# Fitting a helical minibinder to an NAD-dependent dehydratase

The surface that the binder covers on this bacterial NAD-dependent dehydratase is built from helices, short stretches of strand and several loops. Much of it is hydrophobic, with polar and positively charged side chains among the nonpolar ones. The binder is a chain of 66 residues that forms three helices.

Target sequence: MRIAIAGGTGTLGRQVADELRSRGHEVRVLSRRSPEYRVDLTTGDGLDEALVGCDVVVDASNNQTSTKDAARTLVEGSRRLLAAEDAAGVRHHVCVSIVGCDQVPMGYFKVKTEQEGVVEAGPVPWTVVRATQFHELMDMVFTKGARWRVLPVPRARLQTVASADAARAVADVAEAAPRRGRVEVTGPETVDARALARRWRSITGRRALLLPLPLPGKAGRALRAGVATSERPDVRGTVPFDDWLRDAVATRSRTSGPGADNGKRGSGDGTP

Starting binder sequence: MTDEELAKLQELLIKKFEAFFGDGQNLKNSDENIDAFQASDEGKEAKKLLRKAAKEIKKERRRRRR

The two are predicted to dock like this:
């Protein structure tokens, strides 16, 4: 098939592109800086030319500088993309979204919920793929927080997924018929965010004090209740956070030279 | 740490939650947003309050070990 990917230079989009190419599909990466398929979703420039003869479009695009700007950019960009897809005869629009986004009253989750609504009301046969947070995101957040030697970690139930597992699920959806429904993609484990932070310290050897800092309000209650998780996802990723993280740490050690990155000083021996 | 200081810390971190967890599917964007926050005046204030909270927790833990 011929498949266009909006946001194909991002973490998920790049892996979706690589996965679909490896399966023998023709992939067009749409971006503002693409040498071949230069597209600006904020204006619609380049869309019509880029979509000629496309069978499927995967929207993994995220133009984020603020919540307010993100709403206008993503939602309006989705309208433009769907209109161009309809004109080109695209048969399947795959929208990448977030598990529980309609139940977390927080800026960016609201934006993804609105984007889903535009897709559902749009002229192209569609599937919405809701993924949980990536293992990679949690590693990044903990690493940057550990710079301050204090990690503020709220109570939240998480079910993080390897981005590679999510990319395979998105590729599978892109090859399948339009569902006109949602596909939930999760990692293999539901874990409290504080427990995940403790595992992160143990595996990385990084030192940081965990600060139990609750999130107030409706968003905090929703995250404690587990709305960012799914008991019966359509697709369950197979790579647990600990296994993924051990491999990531080992890879960093090989590329940075040998070292004592796995020091025992950061082991969690009991927090109050 | 006063209730006002705790509320300020929560406000600063909630206001920037999207910079931490916003579009987790675009890690480059999240990376840049976290760096920008940490370098900001708001980030420096959050760090100061976090360090204050950490000192109080460490003091309490030393008490319990004795």
């Amino acid at each position: 098939m011929r498949i266009a990917i909006a946001g194909g230079t991002g973490t998920l989009g790049r892996q979706v592109a690589d996965e679909l190419r490896s399966r023998g599909h023709e992939v067009r990466v749409l971006s503002r800086r693409s040498p071949e398929y230069r597209v600006d979703l904020t204006t619609g420039d380049g869309l019509d030319e880029a979509l000629v003869g496309c069978d499927v479009v995967v929207d993994a695009s995220n133009n984020q500088t603020s919540t307010k700007d993100a709403a206008r950019t993503l939602v309006e960009g989705s309208r433009r993309l769907l209109a161009a897809e309809d004109a080109a005869g695209v048969r399947h629009h795959v929208c990448v979204s977030i598990v529980g986004c309609d139940q977390v009253p927080m800026g960016y989750f609201k934006v993804k919920t609105e984007q889903e609504g535009v897709v559902e009301a749009g002229p192209v046969p569609w599937t919405v793929v809701r993924a949980t947070q990536f293992h990679e995101l949690m590693d990044m957040v903990f690493t940057k927080g550990a710079r301050w030697r204090v990690l503020p970690v709220p109570r939240a139930r998480l079910q993080t997924v390897a981005s590679a597992d999510a990319a395979r699920a998105v590729a599978d959806v892109a090859e399948a018929a339009p569902r006109r429904g949602r596909v939930e993609v999760t990692g293999p484990e539901t874990v409290d965010a504080r427990a995940l932070a403790r595992r992160w310290r143990s595996i990385t050897g990084r030192r940081a004090l965990l600060l139990p800092l609750p999130l107030p309000g409706k968003a905090g209650r929703a995250l404690r209740a587990g709305v960012a998780t799914s008991e019966r996802p359509d697709v369950r990723g197979t790579v647990p956070f600990d296994d993924w993280l051990r491999d990531a740490v080992a890879t960093r050690s090989r590329t940075s030279g040998p070292g004592a990155d796995n020091g025992k000083r950061g082991s969690g021996d009991g927090t109050p | 740490m006063t209730d006002e200081e705790l509320a300020k810390l929560q406000e600063l971190l909630i206001k920037k939650f999207e910079a931490f967890f916003g579009d987790g599917q675009n890690l480059k964007n999240s990376d840049e947003n976290i760096d920008a926050f940490q370098a900001s005046d708001e980030g420096k204030e959050a760090k100061k309050l976090l360090r204050k909270a950490a000192k109080e927790i460490k003091k309490e833990r030393r008490r319990r070990r004795r």

All structures and outcomes here come from a computed model, so they are plausible predictions that no measurement has verified. Each variant is compared with the baseline, the best design up to that point. Replacements are always in the binder, and residues of the dehydratase are marked as the target's.

## Helices 1 and 2 against the target's helices

The first variant combines F21V in helix 1 with A46D in helix 3, and the modelled interface deteriorates sharply. In the starting design, F21 grazes target L137 and A46 rests against target W148. The variant cannot be placed reliably, so its contacts are unknown. Shrinking a hydrophobic side chain and putting a charge beside a tryptophan could each be costly.

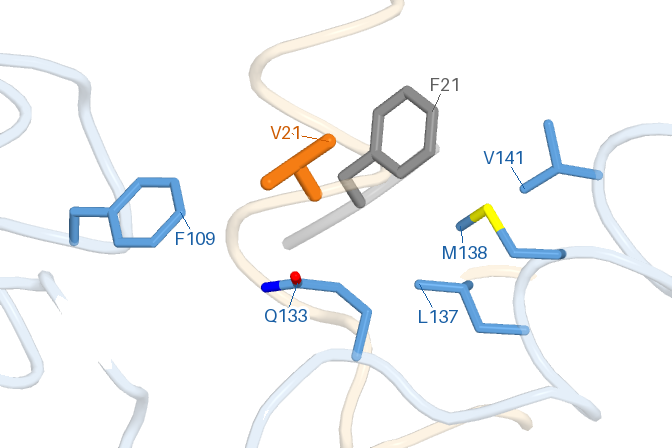
F21V near target L137, M138 and V141, with the old side chain gray, the new one orange and the target's residues blue. The close-ups each come from a single predicted structure, whose polar contacts are dashed; the discussion ignores those that don't recur across predictions.

With D31A in helix 2, the modelled interface improves. The aspartate lies against target M140 and forms a salt bridge with target K144. Alanine gives up the bridge but keeps the methionine contact, which binder I34 now shares. A small nonpolar group probably suits this spot better than a carboxylate, which is costly to strip of water. D31A enters the baseline.

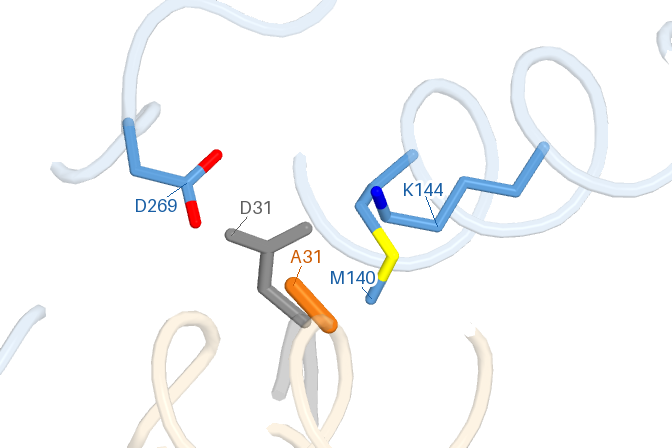
D31A beside target M140 and K144.

Pairing F21W with D35E makes the modelled interface deteriorate. The larger ring at position 21 trades target M138 for target F109 and L158. In helix 2, D35 bridges to both K144 and R147 of the target, whereas glutamate pairs only with K144; binder Q38 also loses its hydrogen bond to that arginine. Preserving a charge does not necessarily preserve its partners, although either replacement may be responsible.

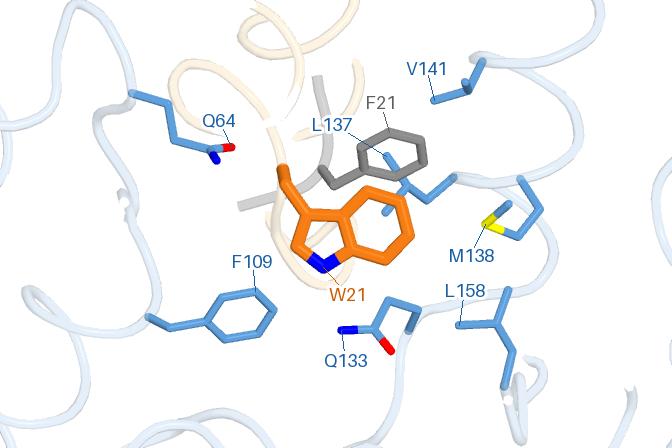
F21W among target F109, L137, M138 and L158.

L9I in helix 1 and Q38Y in helix 2 together bring a large deterioration. L9 contacts target L213, while isoleucine only brushes target L211. Q38 lies against target W148 and hydrogen-bonds to the target's K144 backbone and R147. Tyrosine makes neither bond and scarcely reaches the tryptophan, and the salt bridge from binder D35 to target R147 disappears. The loss of this polar network is a plausible cause.

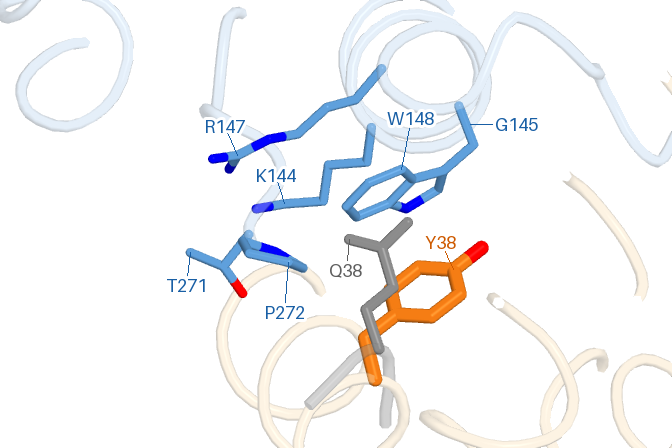
Q38Y near target K144, R147 and W148.

The next variant carries F20A in helix 1 and R66L at the C terminus, and the modelled interface improves. Phenylalanine and alanine at position 20 both make only glancing contact with target L137 and V141, and neither residue at 66 touches the target steadily. Binder F21 gains contact with target L137, perhaps because its neighbour is smaller. Other contacts are lost, including hydrogen bonds from binder E18 to the target's backbone, so the explanation is incomplete. Both replacements are carried forward.

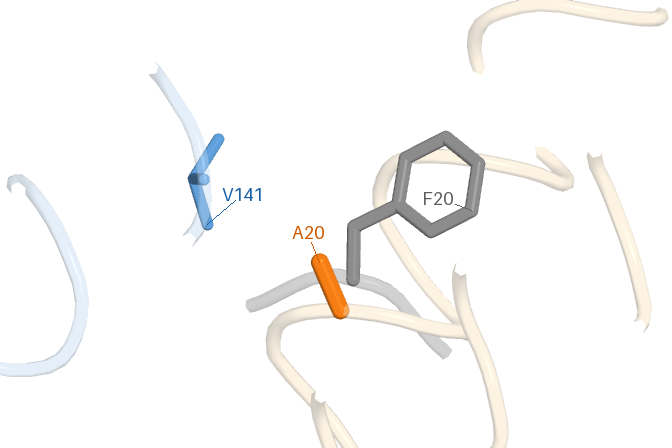
F20A beside target V141.

When Q10R, Q25F and A31D are combined, the modelled interface deteriorates severely. No dependable binding arrangement emerges. In the baseline, Q10 in helix 1 hydrogen-bonds to the backbone of target P214, and Q25 in the following loop bonds to the target's N62 and S97 backbone. Phenylalanine's side chain cannot make such bonds, and A31D restores the aspartate whose removal helped earlier. The separate costs are unknown.

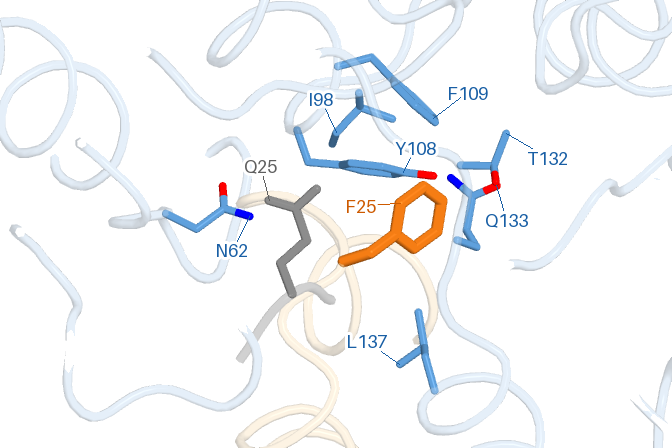
Q25F, with the variant laid onto the earlier design's pose, near target N62, Y108 and Q133.

D35W alone causes a large deterioration. Aspartate's salt bridges to target K144 and R147 vanish, and the tryptophan lies against target K264 instead. Binder A46 and A54 also lose their contacts with target W148 and V150. Taken with the glutamate variant, this suggests that the site favors a short acidic side chain placed to meet both positive charges.

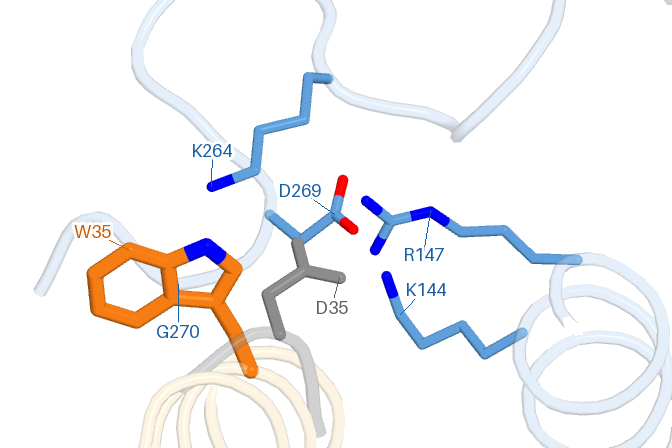
D35W with target K144, R147 and K264.

## Helix 3 and other contacts along the binder

On making K47G in helix 3, the modelled interface deteriorates. The lysine rests against target W148, which glycine hardly reaches. Lysine's hydrocarbon stem can cover an aromatic ring, and glycine also tends to destabilize helices, so lost packing and a looser helix may both contribute.

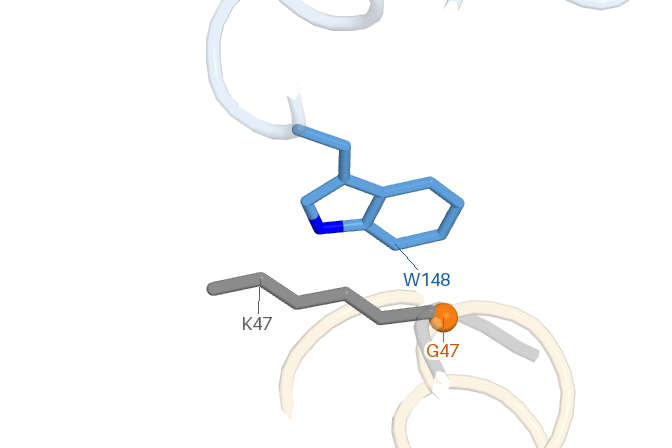
K47G beside target W148.

N29L and S30F, adjacent in helix 2, also lead to deterioration. N29 contacts target Q64, whereas leucine only skims that polar loop. Phenylalanine at 30 engages target L137, M140 and V141, where serine had little contact. However, binder F21 loses target L137 and M138, and binder L27 loses target T11. The new ring may displace existing packing as it adds its own.

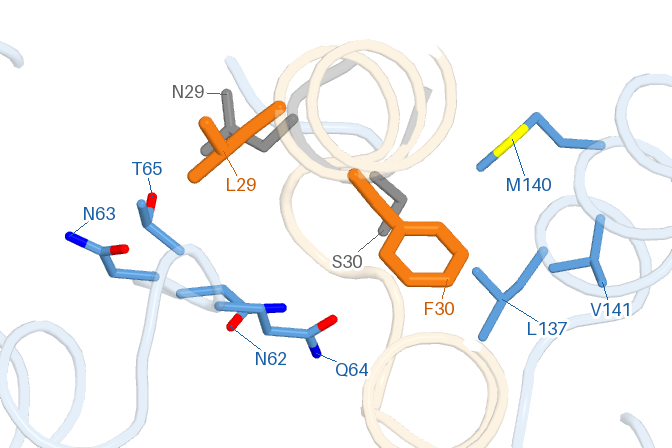
N29L and S30F near target N63, Q64, L137, M140 and V141.

The modelled interface deteriorates with L9M and F17Y, both in helix 1. Position 9 shifts from target L213 to L211, and the ring at 17 moves from target M106 to V141. Tyrosine's hydroxyl may fit poorly in these nonpolar surroundings, though the methionine could equally be at fault. Hydrogen bonds gained by binder Q38 do not compensate.

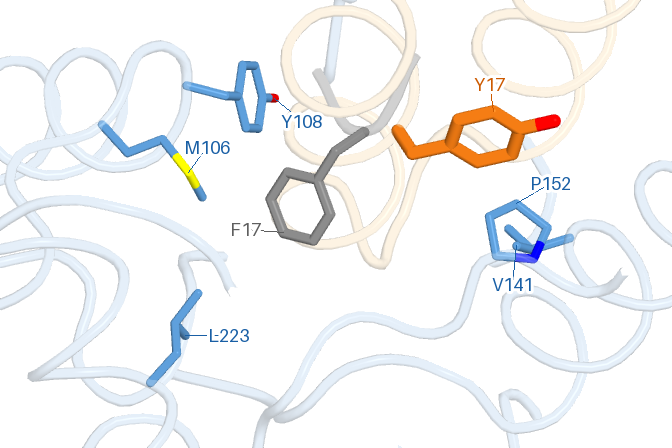
F17Y among target M106, V141 and L223.

Combining L9D, Q38E and K47Y produces a steep deterioration, and the model finds no trustworthy placement for the binder. In the baseline, L9 meets target L213, while Q38 and K47 both meet target W148. The variant puts negative charges at two hydrophobic contacts and a bulky ring beside the tryptophan, any of which might disrupt the fit.

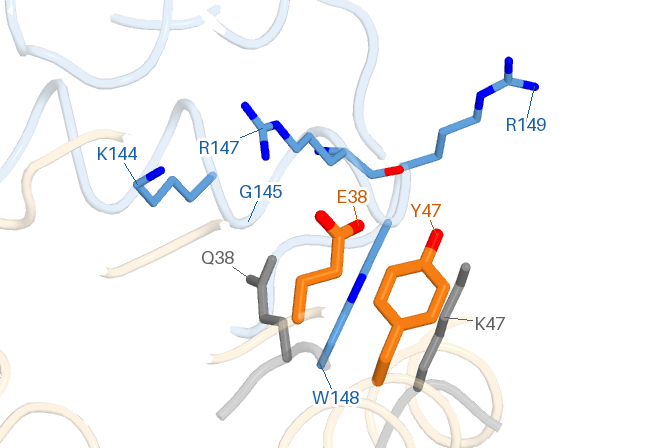
Q38E and K47Y, with the variant laid onto the earlier design's pose, around target K144, R147 and W148.

With A54P in helix 3, the modelled interface deteriorates greatly. Alanine sits against target V150, but proline only grazes it and target L209. Binder L50 loses target P152, and binder L9 loses target L213. Proline lacks the backbone NH needed for helical hydrogen bonding, so a distorted helix would explain why the losses spread.

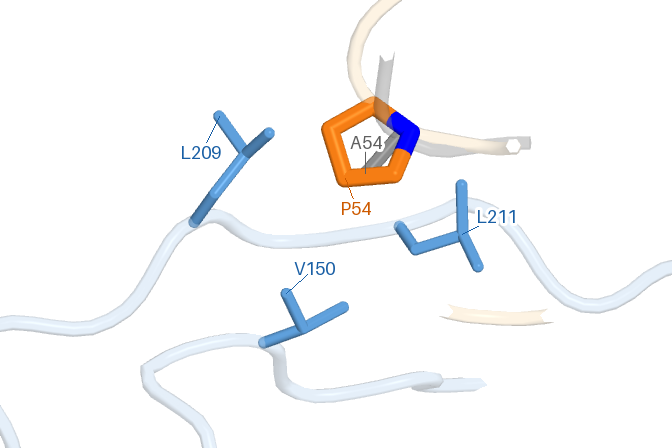
A54P facing target V150, L209 and L211.

## The loop after helix 1 and its neighbours

F17V together with Q25L makes the modelled interface deteriorate. Valine retains the contact with target M106, though it offers less surface than phenylalanine. Leucine at 25 lies against target N62, V96 and F134 but gives up glutamine's hydrogen bonds. As with Q25F, a nonpolar side chain may leave the target's polar groups unsatisfied, although neither variant tests position 25 alone.

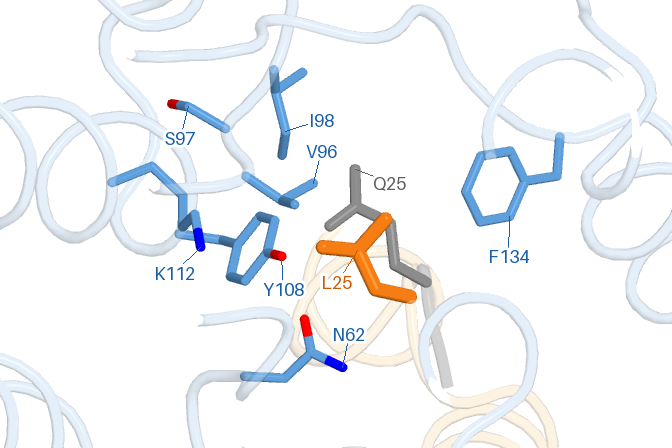
Q25L near target N62, V96, S97 and F134.

A large deterioration follows from I14L, L27K and L50I, one replacement in each helix. Leucine at 14 gains contact with target L215 and P216, and isoleucine at 50 keeps target W148, V150 and P152. The clearest loss is at 27, where leucine nestles among target T11, E136 and L137. Lysine keeps the backbone hydrogen bond to target T11 but packs against target M140 instead, making L27K the likeliest cause.

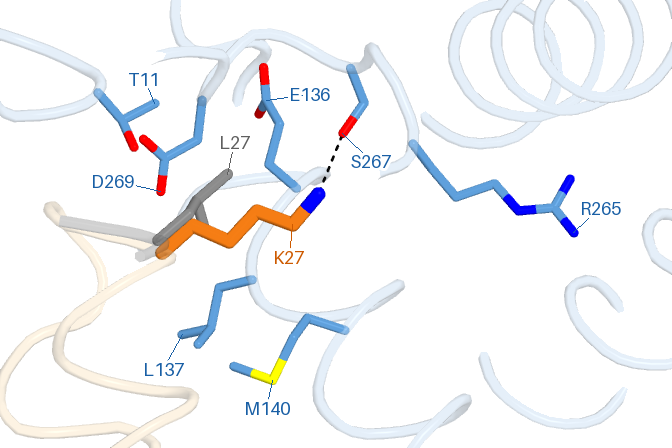
L27K near target T11, E136, L137 and M140.

For G24M in the loop and I34Q in helix 2, the modelled interface deteriorates markedly. Glycine has only fleeting contacts, while methionine reaches target I98, Y108, F109, Q133 and L137. Glutamine at 34 keeps target K144 but loses isoleucine's contacts with target M140 and V141. That hydrophobic loss may outweigh the additions, or the loop may need glycine's flexibility.

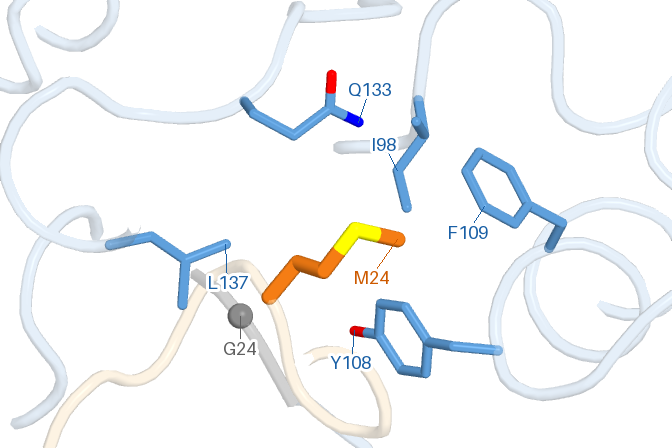
G24M among target I98, Y108, F109, Q133 and L137.

With G22K, Q25N and K58L, the modelled interface improves. Lysine at 22, near the end of helix 1, only brushes target Y108, and leucine at 58 in helix 3 keeps the contact with target L209. The shorter amide at 25 exchanges bonds to target N62 and S97 for bonds to the backbone of target T132 and F134. Binder K16, A20 and A31 gain contact with target W148, V141 and K144, respectively. A better-seated loop is a reasonable inference, but the credit belongs to the set, and all three join the baseline.

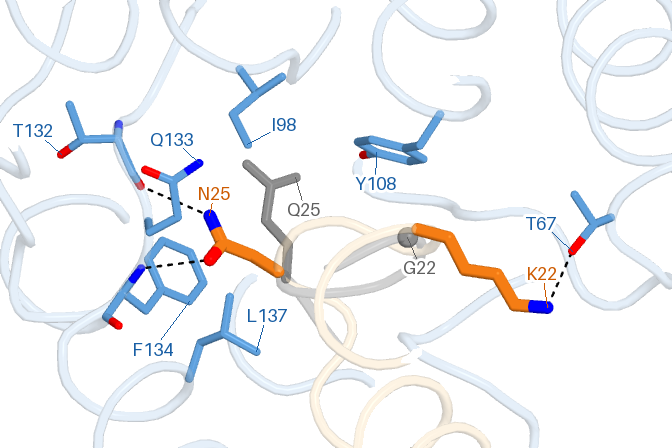
Q25N and G22K near target Y108, T132, Q133 and F134.

## Helix 3 along the target's tryptophan and strands

A46M leaves the modelled interface essentially unchanged. Methionine rests against target W148, as alanine does. Binder L9 and L13 gain contact with target L213 and L215, but binder K16 loses the tryptophan. The position appears to accept a larger nonpolar group without benefit, and the baseline keeps alanine.

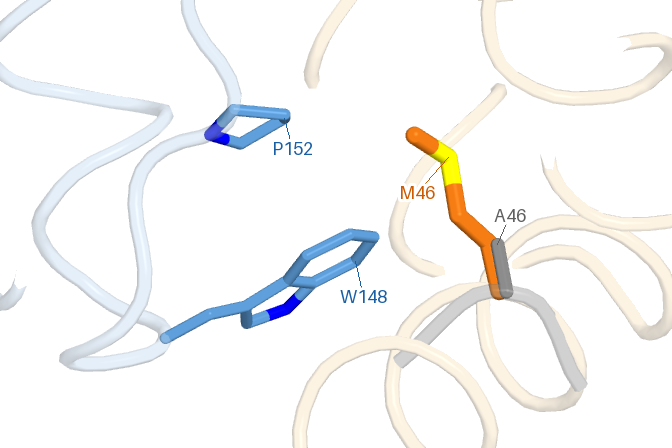
A46M near target W148 and P152.

With A36E and I57Y, the modelled interface holds about level. Position 36 in helix 2 has no lasting target contact in either form. Tyrosine at 57 extends isoleucine's contact with target L211 to L209 and P212, but binder N29 and Q38 lose hydrogen bonds to the target's backbone. Gains and losses may cancel, and neither replacement is kept.

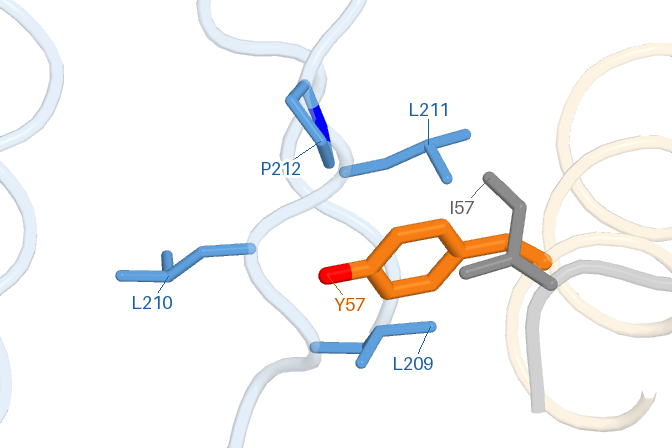
I57Y along target L209, L211 and P212.

## What this target wants from a binder

The best design carries F20A, G22K, Q25N, D31A, K58L and R66L. Its modelled interface is greatly improved over the start and is predicted with confidence.

Final binder sequence: MTDEELAKLQELLIKKFEAAFKDGNNLKNSAENIDAFQASDEGKEAKKLLRKAAKEILKERRRRRL

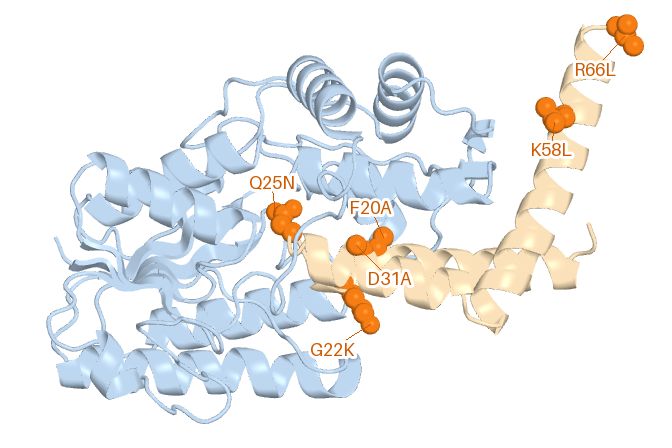
The whole final complex, with the target pale blue, the binder pale orange and the side chains that differ from the start as orange spheres.

The predictions favor hydrophobic coverage of the target's helices. Binder F21, L27 and I34 cover target L137, M138, M140 and V141, with small alanines at 20 and 31, while F17 meets target M106. Binder L13, L50, A54, I57 and L58 extend the nonpolar face over target V150, P152 and L209 to L213. Target W148 is surrounded by binder K16, Q38, A46, K47 and L50.

The favored polar contacts are precisely placed: aspartate at 35 for target K144 and R147, glutamine at 38 for the target's K144 backbone, and a small amide at 25 for the backbone of target T132 and F134.

Single replacements argue against aspartate at 31, tryptophan at 35, glycine at 47 and proline at 54. Combined replacements suggest, less firmly, avoiding nonpolar residues at 25, polar or charged ones at 27 and 34, and added bulk at 21, 24 and 30. On this surface, the predictions favor extra contact only when the existing packing and hydrogen bonds are largely preserved.